# Shaping a nanobody against a DUF6916 protein

An aspartate followed by four glycines marks this site on a DUF6916 domain-containing protein from Azospirillaceae. The binder is a 126-residue nanobody. All interfaces here are computer models, and all effects on binding are predicted from them, not measured.

Target sequence: MLDIVTRDMFFPHLDKKWVLEDGGGGYLELTLVKADPMHRTKIALVQRMPFLLIFRGPSDKIANEGTYNLSHPIVGTIEGVNVVPTMDLMDPDYPGARYYQVIFC

Starting nanobody: EVQLQASGGGLVQAGGSLRLSCAASGRNASKRAMAWFRQAPGKEREFVTAISHSGLISSYTDSVKGRFTISRDNAKNTVYLEMNSLKPEDTAVYYCATSDSSSLSLVPRDDDVAYWGQGTQVTVSS

Predicted structure:
Amino acid sequence: MLDIVTRDMFFPHLDKKWVLEDGGGGYLELTLVKADPMHRTKIALVQRMPFLLIFRGPSDKIANEGTYNLSHPIVGTIEGVNVVPTMDLMDPDYPGARYYQVIFC
Amino acid sequence: EVQLQASGGGLVQAGGSLRLSCAASGRNASKRAMAWFRQAPGKEREFVTAISHSGLISSYTDSVKGRFTISRDNAKNTVYLEMNSLKPEDTAVYYCATSDSSSLSLVPRDDDVAYWGQGTQVTVSS
């Protein structure tokens, strides 16, 4: 399932709401703020160009590193996604926001 | 049929730290979201923080963000509240709470709660 996910599924939905669910009643609404290709320094035979997603979340909720289901109304649900807290992007319009990265290799 | 036992309260000076524990027992104790509420003298009981049953997602009221951290150990059916940089306004009885189901709003109200612990006193002196 995860091996067929591509950057193009996300790029049209920049600045849109996505939902993170932990399978235990936890729910977190996030905004997709980056969907960038990852250029490798080592050439490998792969079916998919690796890419990075960055999501912005609210200041009053925290998602720990872990495995989640990630969903969007149009894209559907992608299960088993590893999500990792990352650096604050220091956007003055979103003080205190928390950021999360997802990497698809 | 769920029992909640809160402990770890005490007297601490402003700027100090405390760690509260809430041990849960009973049917499906590990599959329930858990929350901490507090009640200061003469005030209504208010939400402080909550954690999903997986332990992965937590939420905090504004006055404690950056100072308090909720966590859980499902092997022990215990939820912890690490309280740092304590202030006199944090003085209250702290109650742990849970619901009838695996789902509890991560910003719950009193009427969302099915089971309450007896509470543990936290006193922060200036």
């Amino acid at each position: 399932m995860l091996d067929i996910v591509t950057r193009d599924m996300f790029f049209p939905h920049l600045d849109k709401k996505w939902v993170l669910e932990d399978g235990g009643g936890g729910y977190l609404e996030l905004t997709l703020v980056k969907a960038d290709p990852m250029h490798r320094t080592k050439i490998a035979l792969v079916q998919r160009m690796p890419f990075l997603l960055i999501f912005r979340g609210p200041s009053d909720k925290i998602a720990n590193e872990g495995t989640y289901n990630l969903s969007h109304p149009i894209v559907g649900t992608i299960e088993g996604v590893n999500v990792v807290p990352t650096m604050d992007l220091m956007d003055p319009d979103y003080p205190g926001a928390r950021y999360y990265q997802v990497i698809f290799c | 049929e769920v029992q909640l036992q809160a402990s770890g309260g005490g007297l601490v000076q402003a700027g100090g730290s405390l760690r509260l524990s809430c041990a849960a027992s009973g049917r499906n104790a590990s599959k329930r979201a858990m929350a901490w509420f507090r009640q200061a003298p003469g005030k209504e009981r208010e939400f402080v923080t909550a954690i999903s049953h997986s332990g992965l997602i937590s939420s905090y009221t504004d006055s404690v963000k950056g100072r308090f951290t909720i966590s859980r150990d499902n092997a022990k059916n215990t939820v912890y509240l690490e309280m740092n940089s304590l202030k006199p306004e944090d003085t209250a009885v702290y109650y742990c709470a849970t619901s009838d189901s695996s789902s509890l709003s991560l910003v719950p109200r009193d009427d969302d709660v099915a089971y309450w612990g007896q509470g543990t006193q936290v006193t922060v002196s200036s």

Numbering is sequential along each chain, not by an antibody scheme. Substitutions are always in the binder, and each variant is built on and compared with the incumbent, the best design so far.

## G55R, L56F and S58A

In CDR2, the backbones of G55 and L56 hydrogen-bond to target N64, and that of S58 to target I62. L56 also rests against target D22 and Y68. Do these substitutions leave binding unchanged?

No, predicted binding drops sharply, and no reliable pose emerges. The larger side chains may disturb the backbone pairing.

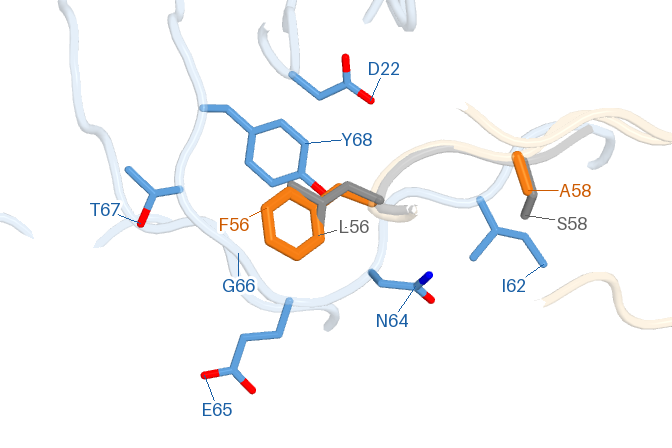
L56F and S58A, with old side chains gray, new ones orange, and target residues including D22, I62 and Y68 blue. These views use one predicted model apiece and draw its polar contacts as dashes; only those that persist from model to model count as bonds in the text.

## G55L, L56T and I57Y

G55 and L56 bond to target N64, while I57 nestles among target D22, G26, Y27, A63 and Y68. Does this variant strengthen the hold?

No, modelled binding is far weaker, with no dependable placement. Tyrosine may be too large here, though either neighboring substitution could be responsible.

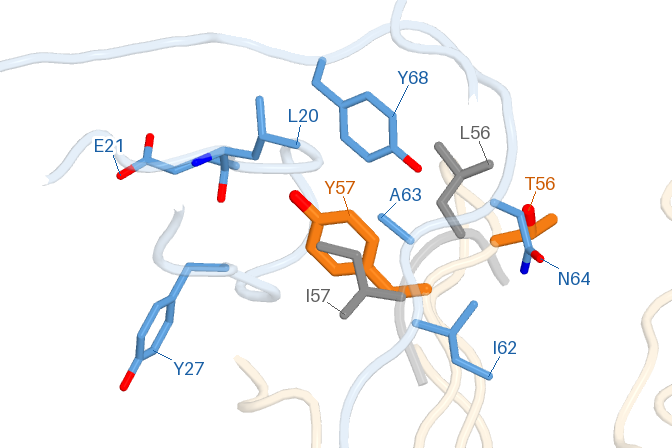
I57Y and L56T near target Y27, A63 and Y68.

## H53S and A114N

H53 in CDR2 lies against target G24, and their backbones hydrogen-bond. A114 in CDR3 has no lasting contact. Would you expect affinity to go up or down?

Up, in the prediction, and this variant becomes the incumbent. S53 keeps histidine's contacts and adds a side-chain hydrogen bond to the target G24 backbone, while N114 makes no steady contact. A small hydroxyl plausibly suits a glycine loop, which offers mainly backbone.

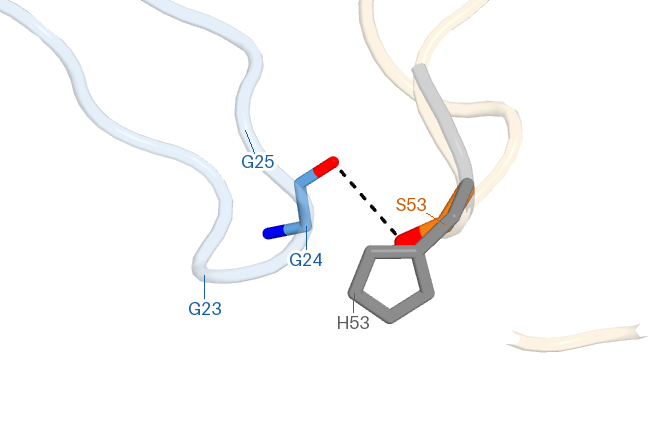
H53S beside target G23, G24 and G25.

## S53T and S54L

S53 holds target G24, and S54 hydrogen-bonds to target D22. What is the predicted effect on binding?

Negative. T53 keeps the side-chain bond but loses the backbone pairing and packing. L54 trades the aspartate bond for contact with target G24. Either loss may contribute.

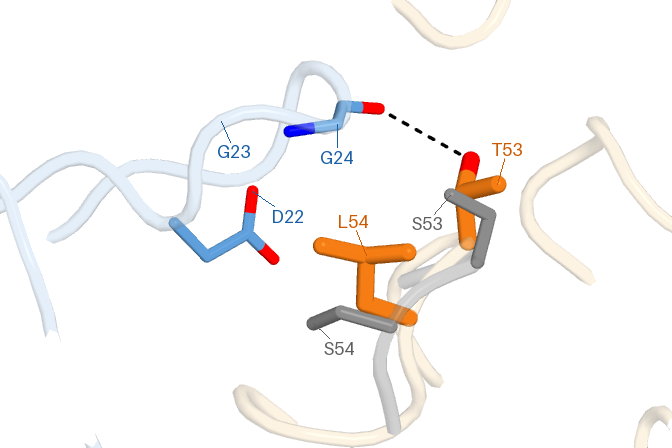
S54L and S53T beside target D22, G23 and G24.

## G55P, L56M and S58Y

The original residues make backbone bonds with target N64 and I62. Does binding stay the same?

No, computed binding falls steeply, and the pose is uncertain. Proline restricts the backbone and lacks an amide hydrogen, so it may distort this turn.

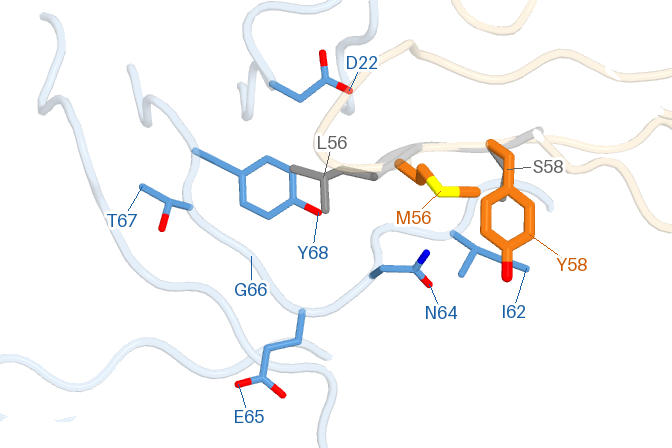
L56M and S58Y near target I62, N64 and Y68.

## S58Y and S59N

Binder S58 pairs with the backbone of target I62, and binder S59 leans on target K61. Do these substitutions tighten the grip?

No, predicted binding is much weaker. No trustworthy pose shows why, but this closely paired stretch may lack room for larger side chains.

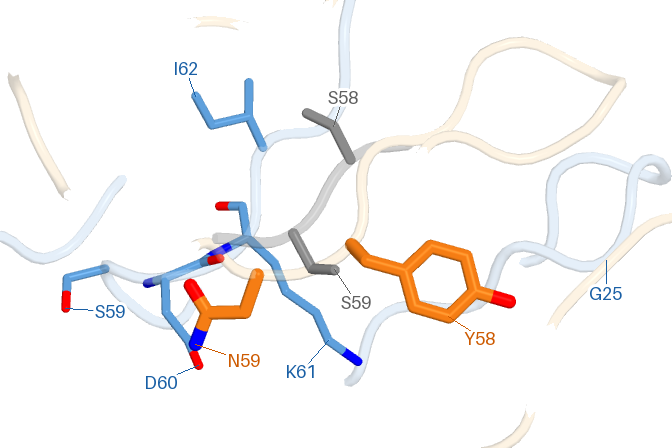
S58Y and S59N overlaid on the incumbent's pose, near target D60, K61 and I62.

## S54I, S103L and L106S

S54 bonds to target D22. In CDR3, S103 has no steady contact, and L106 grazes target G26 and Y27. Which way do you think affinity moves?

Up, by prediction, and all three substitutions carry forward. I54 gives up the hydrogen bond to lie against target G23 and G24, while L103 and S106 have no stable partners. Elsewhere, binder L56 gains contact with target G66, binder S102 meets target G25, and the binder I57 backbone bonds to target D22. The benefit may come from this wider settling.

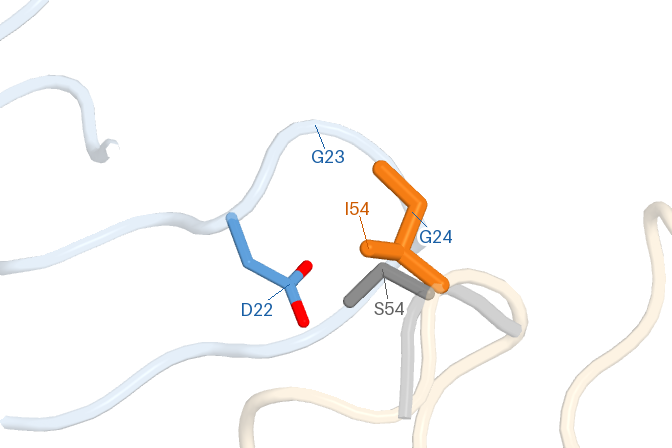
S54I beside target D22, G23 and G24.

## S53F and S59G

S53 bonds to target G24 through both backbone and hydroxyl, and binder S59 touches target K61. What is the modelled effect on binding?

Negative, and strongly so. F53 keeps the backbone bond and packing but has no hydroxyl, and G59 only brushes target D60 and K61. Both losses probably matter.

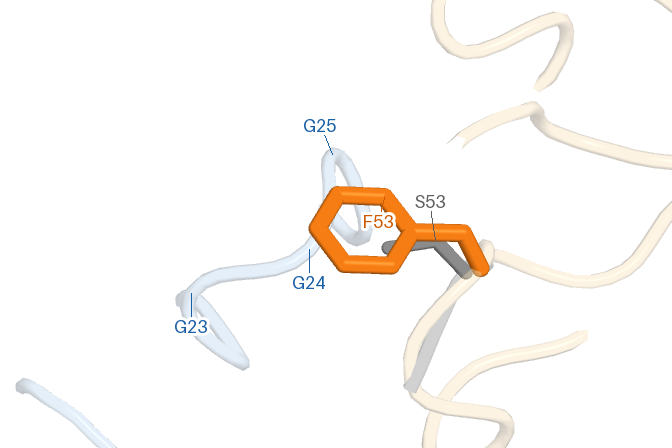
S53F beside target G23, G24 and G25.

## S52T, S58E and L104Y

S52 in CDR2 hydrogen-bonds to target D22. The backbones of S58 and CDR3's L104 bond to target I62 and K61, respectively. Is binding unaffected?

No, it is predicted to fall a long way, with no convincing pose. Threonine might crowd the aspartate, or glutamate might be repelled by target D60.

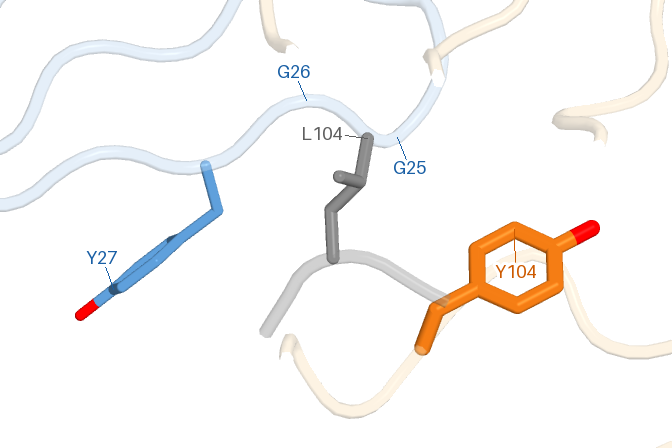
L104Y overlaid on the incumbent's pose, near target G25, G26 and Y27.

## L56V and I57Y

L56 and I57 both press against target D22 and Y68, with I57 also reaching target G26, Y27 and A63. Does this pair strengthen binding?

No, computed binding weakens greatly, and the placement is unresolved. Valine shortens one side chain while tyrosine enlarges the other, possibly spoiling a close fit.

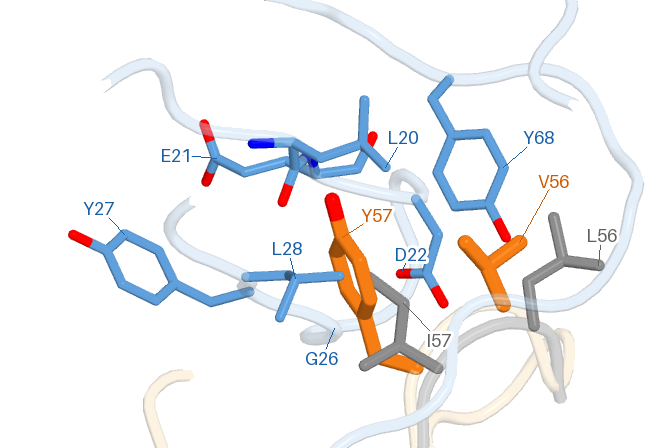
I57Y and L56V overlaid on the incumbent's pose, near target D22, Y27 and Y68.

## L56I and S59A

L56 contacts target D22, G66 and Y68, while binder S59 meets target K61. Would you expect these modest changes to raise or lower affinity?

They lower predicted affinity a great deal, leaving no reliable pose. Isoleucine branches closer to the backbone than leucine, so shape may matter, although the lost serine hydroxyl could also contribute.

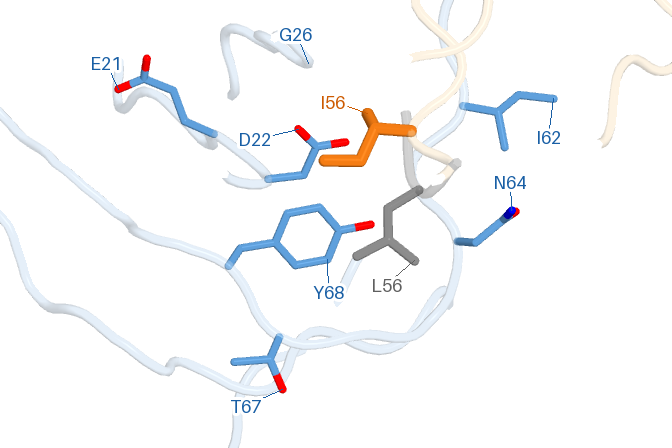
L56I overlaid on the incumbent's pose, near target D22, N64 and Y68.

## G55R, L104A and S105F

In this incumbent, G55 only skims target N64, the L104 backbone bonds to target K61, and S105 has no steady partner. What is the predicted effect?

Negative, by a wide margin, and the pose is unsettled. Glycine may permit a bend that arginine resists, but the CDR3 changes cannot be excluded.

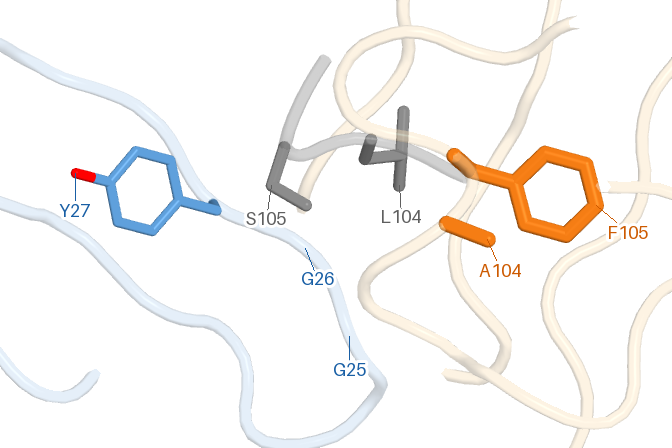
L104A and S105F overlaid on the incumbent's pose, near target G25, G26 and Y27.

## L56I and I57F

L56 and I57 together cover the target patch around D22, Y27 and Y68. Does swapping in other hydrophobic residues leave binding unchanged?

No, modelled binding drops heavily, without a credible pose. Hydrophobicity alone seems insufficient here.

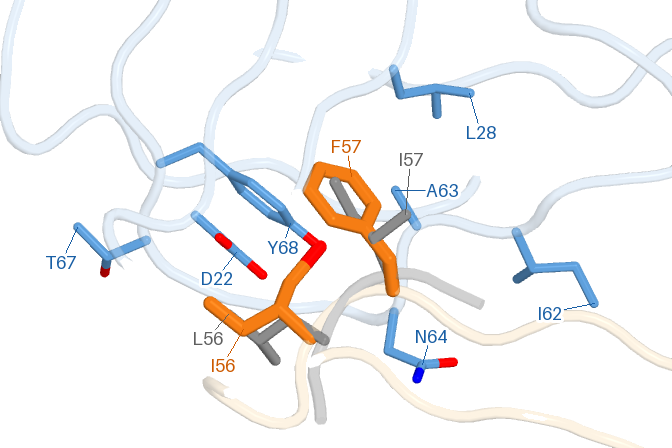
I57F and L56I near target D22, A63 and Y68.

## I54S, S105E and P108Y

I54 lies against target G23 and G24, while S105 and P108 in CDR3 lack steady contacts. Does this variant strengthen the hold?

Yes, predicted binding improves, making this the incumbent. S54 regains its bond to target D22, and E105 forms a salt bridge with target K61, which Y108 lightly touches. Binder I57 also reaches that lysine, and binder L104 pairs with the target G25 backbone.

Packing against target G66 and S59 is lost, as is the bond from binder I57 to target D22. The charge pair plausibly helps outweigh these losses, though its effect is not isolated.

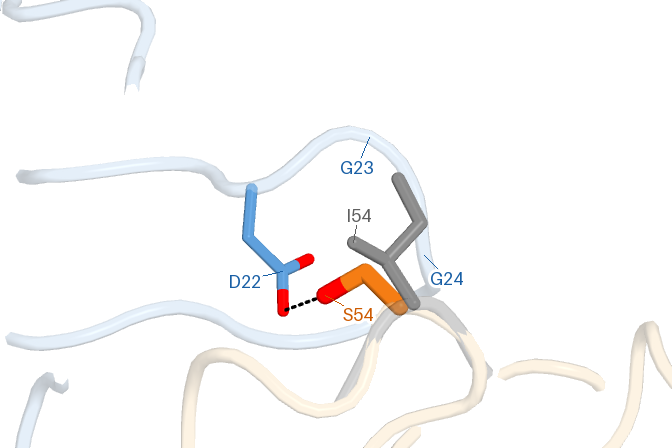
I54S beside target D22, G23 and G24.

## S53Y, S54G and L56Q

The serines bond to target G24 and D22, and L56 sits against target Y68. Do you expect affinity to rise or fall?

It falls sharply in the prediction, and no dependable pose remains. Removing both serines while making position 56 polar probably undermines hydrogen bonding and packing together.

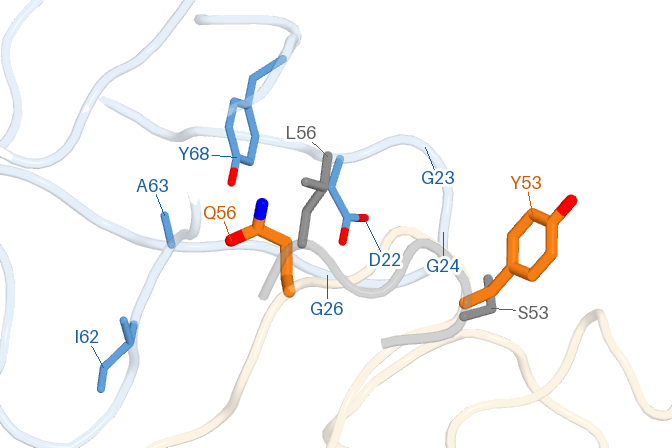
L56Q and S53Y overlaid on the incumbent's pose, near target D22, G24 and Y68.

## S53N and L104Q

S53 and L104 pair with the backbones of target G24 and G25, respectively. What is the computed effect on binding, in brief?

Strongly negative. N53 merely rests on target G24, and Q104 on target G26. Losing the hydrogen bonds to the glycine loop is the likely cost.

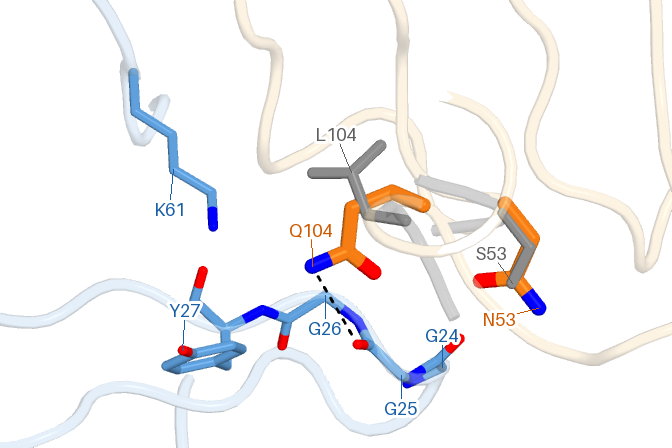
L104Q and S53N near target G24, G25 and G26.

## S52T, I57R and S58G

S52 bonds to target D22, I57 fits among target Y27, K61, A63 and Y68, and S58 pairs with target I62. Does binding hold steady?

No, predicted binding is far weaker, and the placement is unreliable. Arginine may bring charge into a largely nonpolar patch, while glycine may loosen the paired backbone.

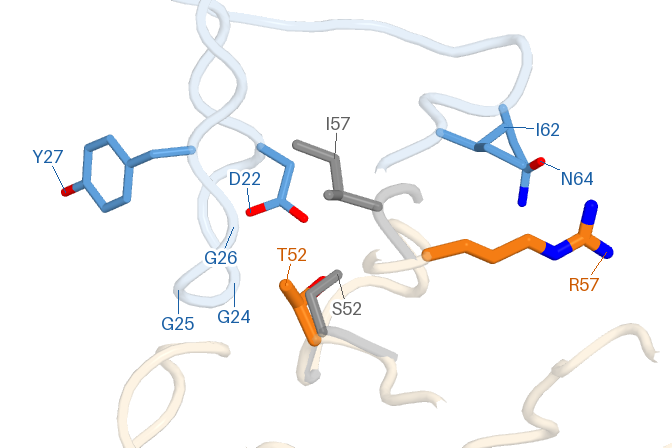
I57R and S52T overlaid on the incumbent's pose, near target D22, Y27 and I62.

## What this target wants

The best design comes from the I54S, S105E and P108Y variant and is predicted to bind far better than the start. Altogether it carries H53S, S103L, S105E, L106S, P108Y and A114N, with position 54 back to serine.

Final sequence: EVQLQASGGGLVQAGGSLRLSCAASGRNASKRAMAWFRQAPGKEREFVTAISSSGLISSYTDSVKGRFTISRDNAKNTVYLEMNSLKPEDTAVYYCATSDSSLLESVYRDDDVNYWGQGTQVTVSS

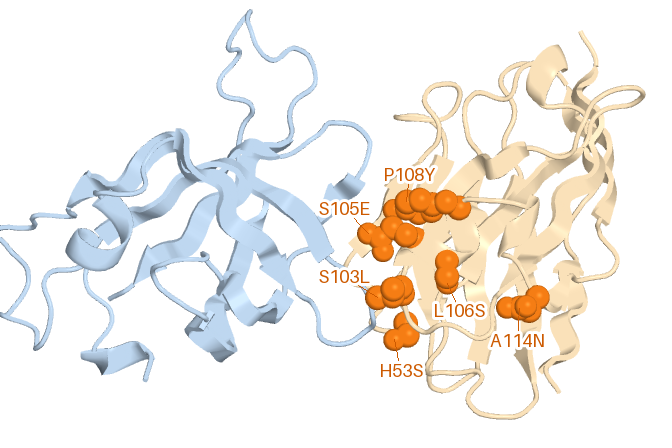
The final complex, with the target pale blue, the binder pale orange, and side chains that differ from the start as orange spheres.

The predictions favor an interface carried by CDR2. Small hydroxyl side chains at binder positions 52 to 54 bond to target D22 and G24, although isoleucine at 54 also appears in an improved variant. Binder G55, L56, I57, S58 and S59 supply a flexible turn, closely fitted aliphatic packing and backbone pairing. Framework Y60 and K65, never varied, extend the contact around target D60. In CDR3, the models favor L104 pairing with target G25 and an acidic residue at 105 facing target K61.

They disfavor replacing S53 with anything larger, and every variant that alters binder positions 55 to 59 fares far worse, even with conservative changes. Because substitutions always come in groups, individual roles remain inferences. The predictions favor preserving that central stretch and adding polar contacts around it.